Student: An aspartate, the second of two in a row, lies beside a hydrophobic patch on our target, a phosphopantetheine-binding protein from Paenibacillus.

The target sequence is: MVTDPRLPSLRQAVAELLGRSDLSQTLDENESLQSLGLDSVKLINLVIMIEKQYAVMFDDSELLNENFDTLNKIMAKIDEKAGARA

The starting antibody Fv is: VH: EVQLVESGGGLVQPGGSLRLSCAASGYTLSTYSMHWVRQAPGKGLEWVGYNFPQLGLTNYNEKFKGRFTISSDKSKNTAYLQMNSLRAEDTAVYYCSRGKRLFVLAYWGQGTLVTVSS VL: DIQMTQSPSSLSASVGDRVTITCRASQADNDRIAWYQQKPGKAPKLLIYSASILYTGVPSRFSGSGSGTDFTLTISSLQPEDFATYYCQESDNLTITFGQGTKVEIK

In silico complex, binder last:
Amino acid sequence: MVTDPRLPSLRQAVAELLGRSDLSQTLDENESLQSLGLDSVKLINLVIMIEKQYAVMFDDSELLNENFDTLNKIMAKIDEKAGARA
Amino acid sequence: EVQLVESGGGLVQPGGSLRLSCAASGYTLSTYSMHWVRQAPGKGLEWVGYNFPQLGLTNYNEKFKGRFTISSDKSKNTAYLQMNSLRAEDTAVYYCSRGKRLFVLAYWGQGTLVTVSS
Amino acid sequence: DIQMTQSPSSLSASVGDRVTITCRASQADNDRIAWYQQKPGKAPKLLIYSASILYTGVPSRFSGSGSGTDFTLTISSLQPEDFATYYCQESDNLTITFGQGTKVEIK
């Protein structure tokens, strides 16, 4: 199975924010993060972690729960920013 | 061009109430955080709190919880600071400021003076 | 109730001098440090955010640096228009805290 190399670190970030260490290994990339308890404050913290780790910058107007609600969506948003620079 | 204009300051007696307004133009207010910062005469900057409507977030400096309420009206593109139970030490210039990256205060209004005095 | 510790509280310098202002953050490795300039009777202006990123339109003589808990604002060659009070700021993603300010005066 081919997996995105970013998944381990993104899972770890989400696991830390949610206080759920089990998710660092098990979080499905299509699981709703809001359903797991990622509220708006945690979303902001996650975005800051992503910006730092992947050297991307999101505008505040993009900070919508729907844009970051799954690991797949997060990876797509990161790709969008990397592609805009390319 | 982003512009922020505060209004509603004035003289009020201790124990009174006052509502400040921050009229925003050049952007949609709900898509960025709006912060309130005050500065007592001859003193430094003091953060009051913020509202970010797009994410449903509001938070306050603990010092003001229970007395001050931050809100906004999307139809008027305006943020508000409701101040109740005012004290002499609340005398200050009150600024609104739009956040960049949420907590980086890139755009500021001119300020409005609130004087709390008998 | 915890303020950032900013030093010095005031300084006097001549045009052309290198000026350094420091702040101690409340937590280590906090990269949410910003610096502001304020002139009498005016609103603050953002200079530096994310500890070291220069805000658009700010002259390149301003720079920010730091690590751990200690952060600095440097003006490499002081100009007459830099006569102002400077504030550092940190955030913990819930709140903002300002330093007490540093007044820069011309000799």
């Amino acid at each position: 199975m081919v997996t995105d190399p970013r998944l381990p670190s993104l899972r770890q970030a989400v696991a830390e924010l949610l206080g759920r260490s089990d998710l660092s290994q098990t979080l499905d990339e299509n699981e709703s993060l809001q359903s797991l308890g990622l509220d708006s404050v945690k979303l902001i913290n996650l975005v800051i972690m992503i910006e730092k780790q992947y050297a991307v910058m999101f505008d505040d107007s993009e900070l919508l729960n729907e844009n970051f609600d799954t690991l797949n969506k997060i990876m797509a948003k990161i790709d969008e920013k990397a592609g805009a620079r390319a | 061009e982003v512009q922020l204009v505060e209004s509603g300051g004035g003289l009020v007696q201790p124990g009174g109430s006052l509502r400040l307004s921050c009229a925003a133009s050049g952007y949609t207010l709900s898509t960025y955080s709006m912060h309130w910062v005050r500065q007592a005469p001859g003193k430094g900057l003091e953060w009051v709190g913020y509202n970010f409507p797009q994410l449903g977030l509001t938070n306050y400096n603990e010092k003001f919880k229970g007395r001050f309420t931050i809100s906004s009206d999307k139809s008027k593109n305006t943020a508000y600071l409701q101040m109740n139970s005012l004290r002499a030490e609340d005398t200050a210039v009150y600024y609104c400021s739009r956040g960049k990256r949420l907590f980086v205060l890139a755009y500021w209004g001119q300020g409005t003076l609130v004087t709390v005095s008998s | 109730d915890i303020q950032m510790t900013q030093s010095p509280s005031s300084l006097s310098a001549s045009v052309g001098d290198r000026v350094t202002i420091t702040c101690r953050a409340s937590q280590a490795d906090n990269d949410r440090i910003a610096w502001y300039q304020q002139k009498p009777g005016k609103a603050p202006k953002l200079l530096i955010y994310s500890a070291s990123i220069l805000y658009t339109g700010v002259p390149s003589r301003f720079s920010g640096s730091g690590s751990g808990t200690d952060f600095t604002l440097t003006i490499s060659s002081l100009q007459p228009e830099d006569f102002a009070t400077y504030y550092c700021q940190e955030s913990d993603n819930l709140t903002i805290t300002f330093g007490q300010g540093t007044k820069v005066e011309i000799k």

How do they meet?

Tutor: Every structure and binding outcome here is computed, not measured. H: and L: mark the binder's heavy and light chains, target residues have no prefix, and numbering is sequential along each chain.

Your aspartate, Asp60, touches H:Tyr32 and H:Phe52 and hydrogen-bonds to the backbone of CDR-H3. H:Leu55 lies against Ile44 and Leu63, while the light chain meets Val41, Asn45 and Ile48 along a helix.

Student: What's the effect of H:Tyr32→Asn/L:Leu94→Phe on binding?

Tutor: Neutral, as predicted, so the start remains the running best. H:Asn32 still touches Asp60 but loses the tyrosine's hydrogen bond and packing with Asp59. L:Phe94 reaches beyond Val41 to Ile44 and Asn45. A loss on one chain may offset a gain on the other.

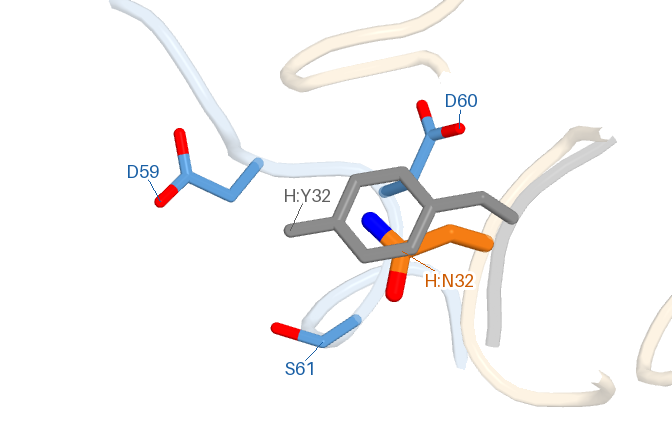
H:Tyr32→Asn near Asp59, Asp60 and Ser61, with the old side chain gray, the new one orange and target residues blue. Only one of the repeated predictions is pictured each time, with dashes for its possible hydrogen bonds; the text follows the consensus of the predictions, so the two can differ.

Student: Is H:Gln54→Lys/L:Asn93→Asp a gain, a loss or neutral?

Tutor: A predicted loss. In CDR-H2, H:Gln54 hydrogen-bonds to the backbone of Ser61 and Leu63, whereas lysine keeps only the packing against Leu64. L:Asp93 preserves the bond to Asn45, so the missing backbone bonds are a plausible cause, though the pair isn't separated.

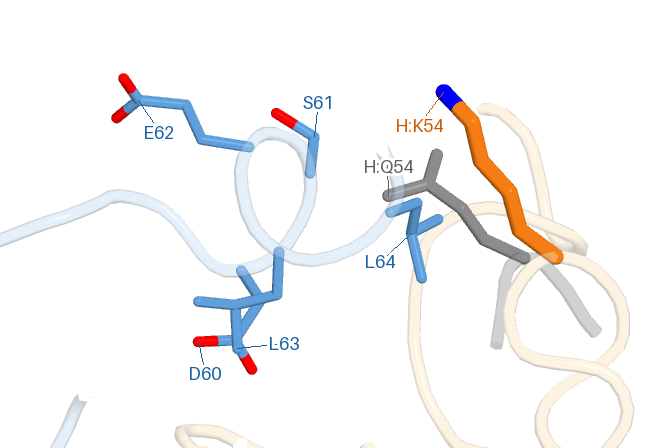
H:Gln54→Lys beside the target stretch from Asp60 to Leu64.

Student: Which way does binding move with L:Asp31→Tyr/L:Leu94→Phe?

Tutor: Upward in the prediction, and this becomes the running best. In CDR-L3, phenylalanine again covers Val41, Ile44 and Asn45, where leucine reaches only Val41. L:Asp31 grazes Lys52, and its replacement has no stable contact here. The broad ring at L:94 probably suits the helix face, but either substitution could contribute.

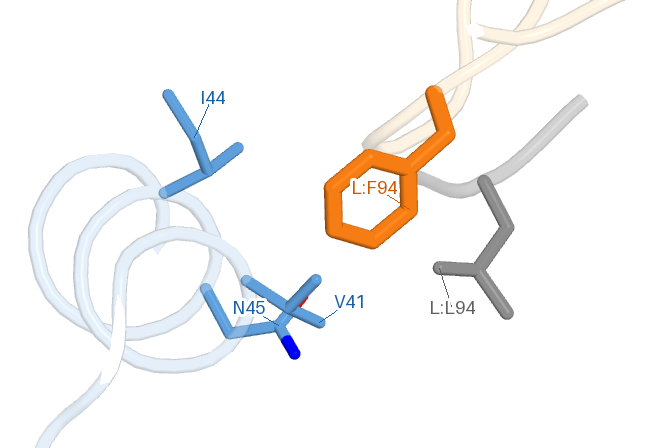
L:Leu94→Phe with Val41, Ile44 and Asn45.

Student: What effect does H:Leu57→Asp/L:Asn93→Val have?

Tutor: A negative one, by prediction. H:Asp57 largely gives up the leucine's contact with Ser40, and nearby H:Leu55 loses its backbone bond to that serine. L:Val93 rests on Ile44 and Asn45, but its side chain cannot hydrogen-bond to Asn45. Both lost bonds may matter.

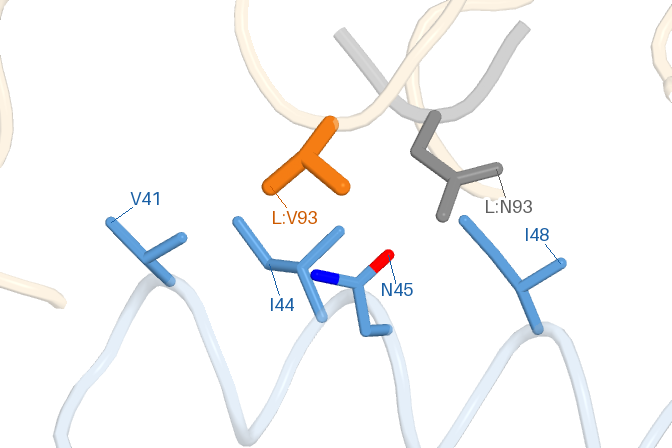
L:Asn93→Val among Val41, Ile44, Asn45 and Ile48.

Student: How would you label H:Gln54→Asn/H:Gly99→Pro/H:Leu102→Val?

Tutor: As a computed loss. The shorter H:Asn54 no longer bonds to the Leu63 backbone. H:Val102 loses both the packing on Leu63 and the backbone bond to Asp60. Proline, like the glycine, hardly meets Asp60, though its rigidity might distort CDR-H3.

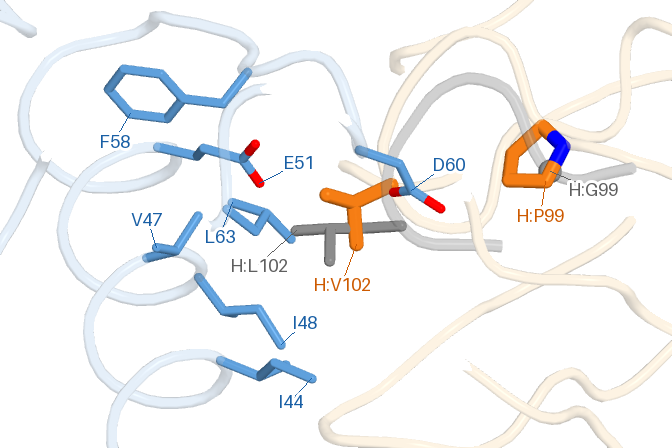
H:Leu102→Val and H:Gly99→Pro, with target residues including Ile44, Asp60 and Leu63.

Student: In which direction does H:Tyr32→Asn/H:Leu102→Tyr take binding?

Tutor: Steeply downward, the model predicts. The original residues hold Asp59, Asp60, Ser61 and Leu63 between them. The variant can't be placed reliably on the target, so crowding by the larger H:Tyr102 is only a guess.

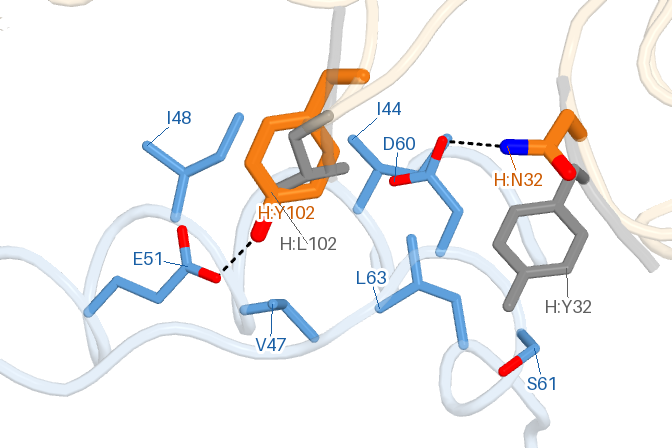
H:Leu102→Tyr and H:Tyr32→Asn, with target residues including Ile44, Asp60 and Ser61.

Student: What does H:Tyr32→Asp/H:Leu55→Ile/L:Asn93→Gln do to binding?

Tutor: The expected effect is negative. H:Asp32 bonds to the Ser61 backbone but loses Asp59 and puts a negative charge near Asp60, which probably repels it. L:Gln93 stays on Ile48 without the bond to Asn45. H:Ile55 reproduces the leucine's contacts.

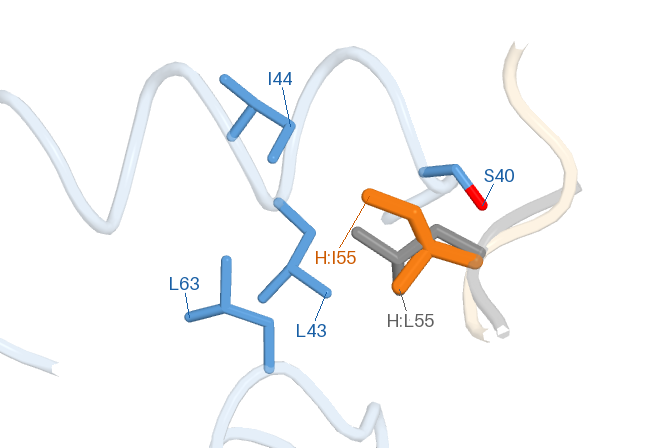
H:Leu55→Ile with Ser40, Leu43, Ile44 and Leu63.

Student: Gain, loss or neutral for H:Gln54→Arg/L:Phe94→Asn?

Tutor: A large predicted loss. Small, polar L:Asn94 only brushes Val41, abandoning the surface the ring covers. H:Arg54 bonds to the backbone of Ser61 instead of Leu63. H:Lys100 also loses its salt bridge to Asp59 and backbone bond to Asp60, suggesting a disturbance across the interface.

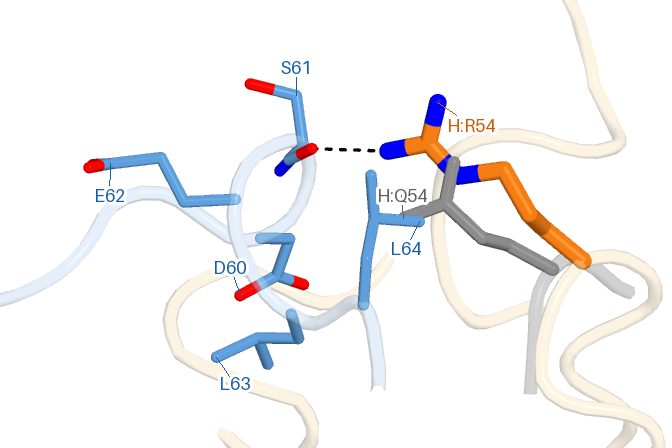
H:Gln54→Arg alongside Asp60 through Leu64.

Student: Where does binding go with H:Thr31→Glu/H:Gly99→Leu/H:Lys100→Val?

Tutor: Downward, as modelled. H:Glu31 gains packing and a backbone bond with Ser61, and H:99 remains marginal to Asp60. However, H:Val100 loses the lysine's salt bridge to Asp59 and backbone bond to Asp60. Removing a positive charge from this acidic stretch may outweigh the additions.

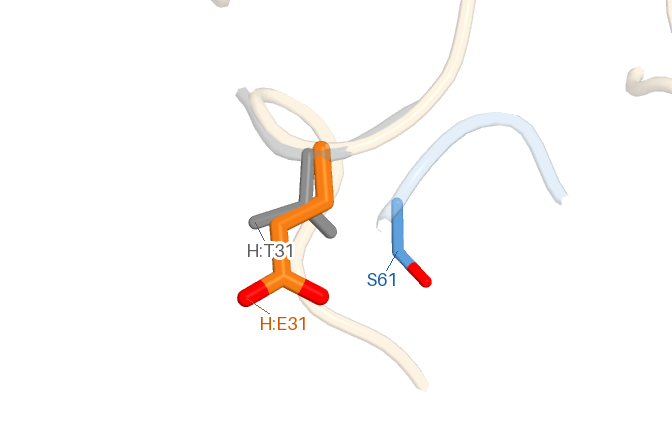
H:Thr31→Glu next to Ser61.

Student: What's the effect of H:Tyr32→Asn/H:Leu55→Met?

Tutor: Negative, in the calculation. Methionine keeps the leucine's contacts and adds packing on Ser40 and Leu43, while H:Asn32 lets go of Asp59 and Ser61. The extra packing apparently cannot make up for the tyrosine.

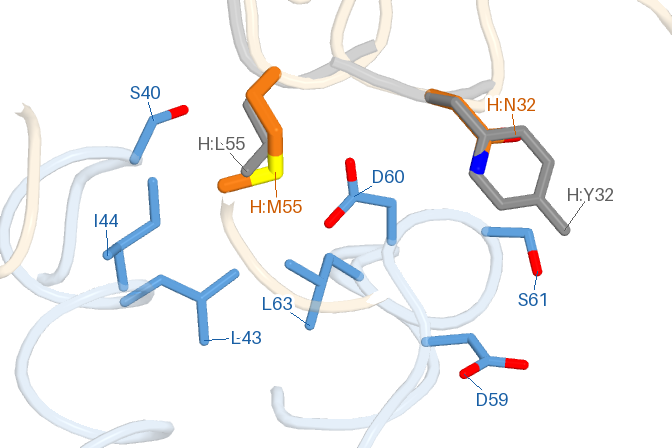
H:Leu55→Met and H:Tyr32→Asn, with target residues including Ser40, Leu43, Asp59 and Asp60.

Student: Which label fits H:Tyr32→Glu/H:Leu55→Thr/H:Lys100→Arg?

Tutor: Loss, and the predicted drop is large. No trustworthy arrangement of the complex emerges, so contacts can't explain it. Chemically, glutamate could repel the aspartates that H:Tyr32 touches, and threonine offers Ile44 and Leu63 less hydrophobic surface.

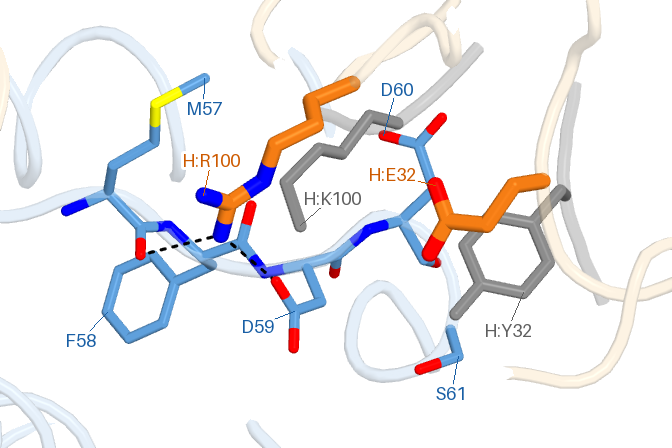
H:Lys100→Arg and H:Tyr32→Glu with Met57 through Ser61.

Student: What direction do you get for H:Tyr32→Phe/H:Leu55→Phe?

Tutor: Sharply downward for predicted binding. Lacking the hydroxyl, H:Phe32 loses Asp59, though it still lies on Asp60 and Ser61. H:Phe55 adds packing on Ser40 and Leu43, but its neighbour H:Gln54 comes away from Leu63 and Leu64. The missing hydroxyl and the added bulk may both hurt.

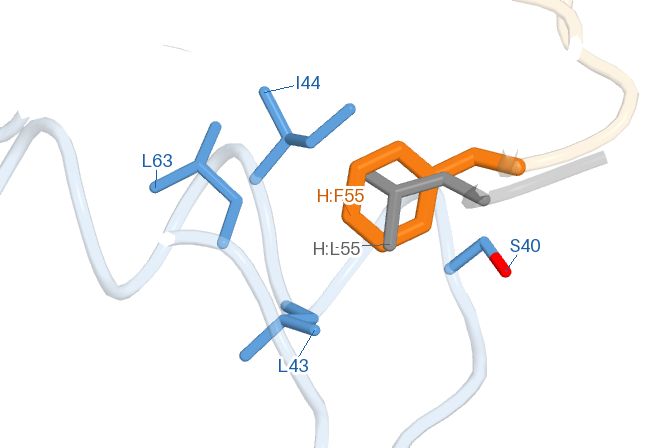
H:Leu55→Phe amid Ser40, Leu43, Ile44 and Leu63.

Student: How does H:Gly99→Ala/L:Ser91→Ala affect binding?

Tutor: Positively, by prediction, and both join the running best. H:99 only skims Asp60 before and after, and L:91 has no lasting target contact. Elsewhere, L:Tyr49 gains packing on Met57. The alanines might settle their loops, but their own contacts don't explain the result.

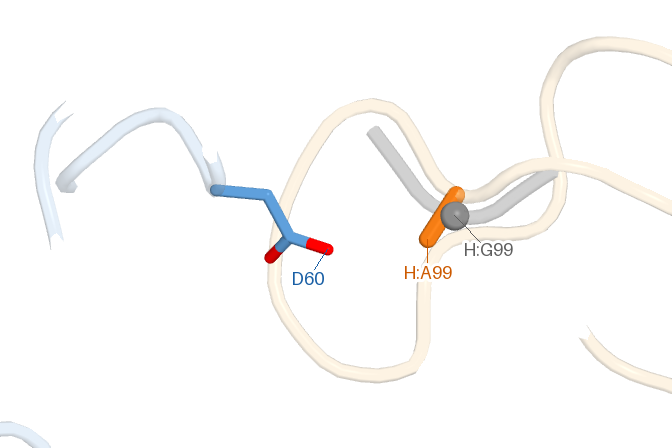
H:Gly99→Ala near Asp60.

Student: Would you call H:Leu105→Phe/L:Ile96→Ala a gain, a loss or neutral?

Tutor: Neutral in the model, so neither is kept from this trial. Neither position steadily touches the target, before or after. H:Arg101 gains a salt bridge to Glu51, while H:Leu57 leaves Ile44 and H:Leu102 leaves Leu63, perhaps an even trade.

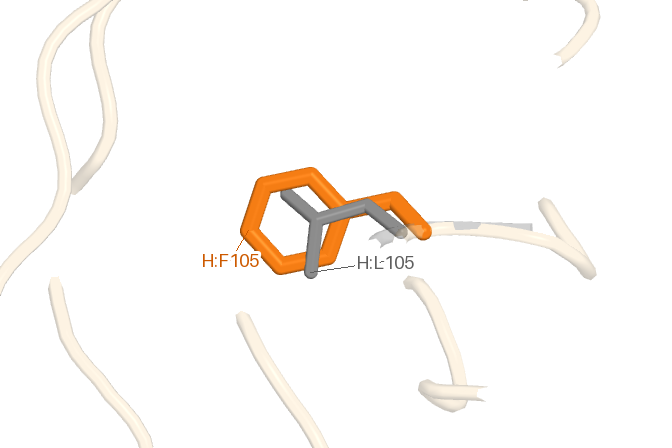
H:Leu105→Phe, with no target residue near enough to draw.

Student: Which way does H:Ser33→Asp/H:Leu55→Ile shift binding?

Tutor: Far downward, as computed. In CDR-H1, H:Ser33 bonds to Asp60 through both backbone and hydroxyl. Aspartate keeps the backbone bond but replaces a hydrogen-bond donor with a like charge, the likeliest problem. H:Ile55 also loses Leu63, and H:Thr31 its backbone bond to Ser61.

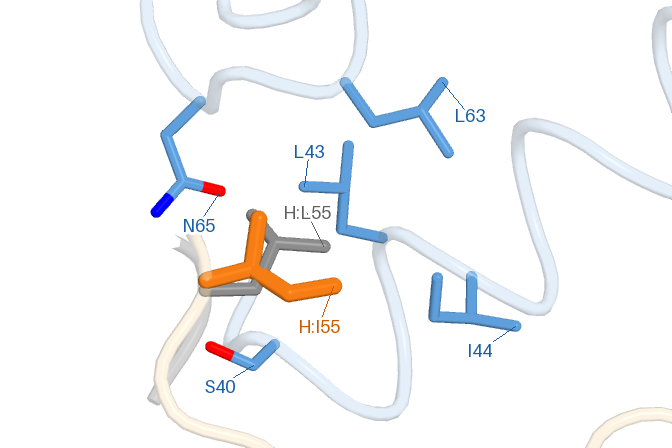
H:Leu55→Ile with Ser40, Leu43, Ile44, Leu63 and Asn65.

Student: And the effect of H:Tyr32→Asp/H:Arg101→Ile?

Tutor: Negative, according to the prediction. H:Asp32 again loses the bond to Asp59 and brings a like charge near Asp60, probably at a cost. H:Ile101 rests on Met57 as the arginine does, but L:Tyr49 and L:Ile53 lose that methionine.

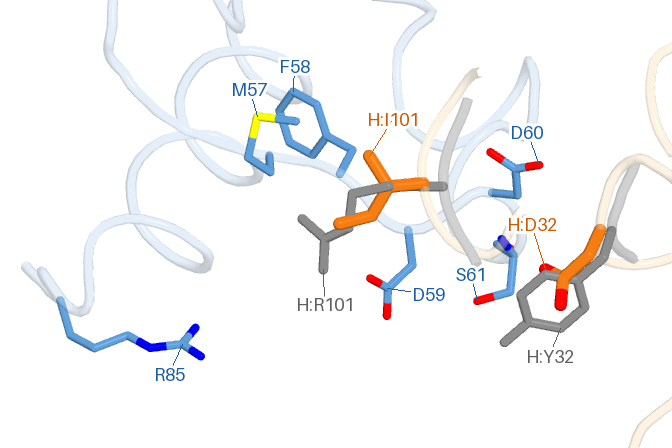
H:Tyr32→Asp and H:Arg101→Ile with Met57 through Ser61, and Arg85.

Student: How do you classify H:Thr58→Ile/L:Tyr49→Arg/L:Ile96→Ala?

Tutor: As a predicted gain, making it the running best. At framework position L:49, arginine lies against Met57 just as tyrosine does, and the other two positions have no steady target contact. Elsewhere, H:Gln54 bonds to the Ser61 backbone, H:Lys100 meets Met57 and H:Arg101 pairs with Glu51, although some hydrophobic packing disappears. The benefit may be indirect, and no single substitution can take the credit.

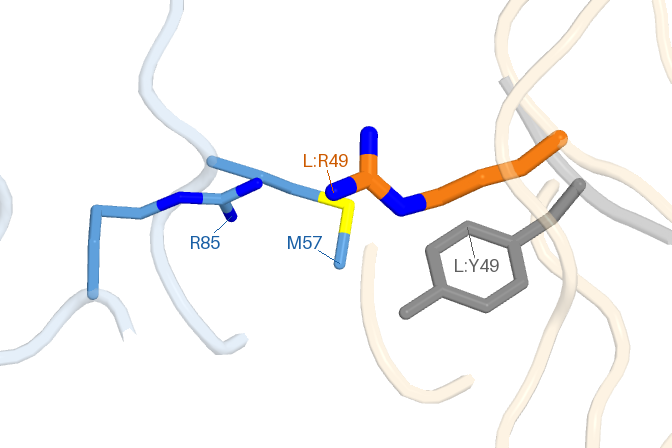
L:Tyr49→Arg with Met57 and Arg85.

Student: Which design is best overall?

Tutor: That one, with predicted binding far better than the start's. It carries H:Thr58→Ile/H:Gly99→Ala and L:Asp31→Tyr/L:Tyr49→Arg/L:Ser91→Ala/L:Leu94→Phe/L:Ile96→Ala. Its interface is confidently modelled, with L:Tyr31 now lying against Ile48 and Lys52 and hydrogen-bonding to Glu51.

Its sequence is: VH: EVQLVESGGGLVQPGGSLRLSCAASGYTLSTYSMHWVRQAPGKGLEWVGYNFPQLGLINYNEKFKGRFTISSDKSKNTAYLQMNSLRAEDTAVYYCSRAKRLFVLAYWGQGTLVTVSS VL: DIQMTQSPSSLSASVGDRVTITCRASQADNYRIAWYQQKPGKAPKLLIRSASILYTGVPSRFSGSGSGTDFTLTISSLQPEDFATYYCQEADNFTATFGQGTKVEIK

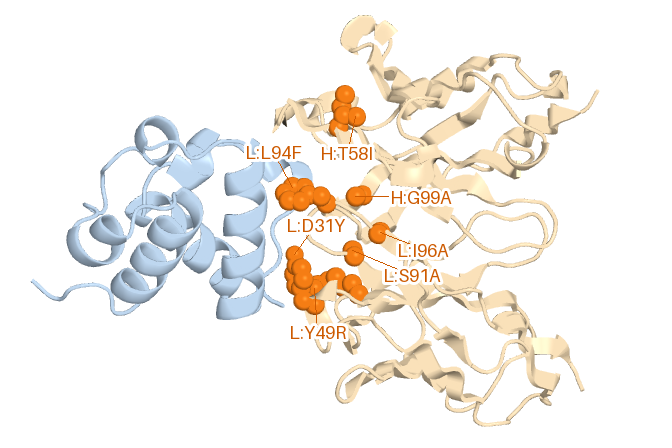
The whole final complex, with the target pale blue, the binder pale orange and side chains that differ from the start as orange spheres.

Student: So what does this target want from a binder?

Tutor: Around Asp59 and Asp60, the predictions favor hydrogen-bond donors and positive charge: tyrosine at H:32, serine at H:33 and lysine at H:100. Nearby, H:Arg101 pairs with Glu51, and glutamine at H:54 has the length and the amide to bond to the target backbone.

On the hydrophobic patch, they favor leucines at H:55 and H:102 and phenylalanine at L:94, with L:Asn93 bonding to Asn45 and L:Tyr31 farther along the helix. Alanines at H:99, L:91 and L:96 accompany gains despite little direct contact.

They argue against acids at H:32 or H:33, a small polar residue at L:94, and resizing those two leucines, even when a larger side chain makes more contacts. Since every trial combines substitutions, each of these preferences remains an inference.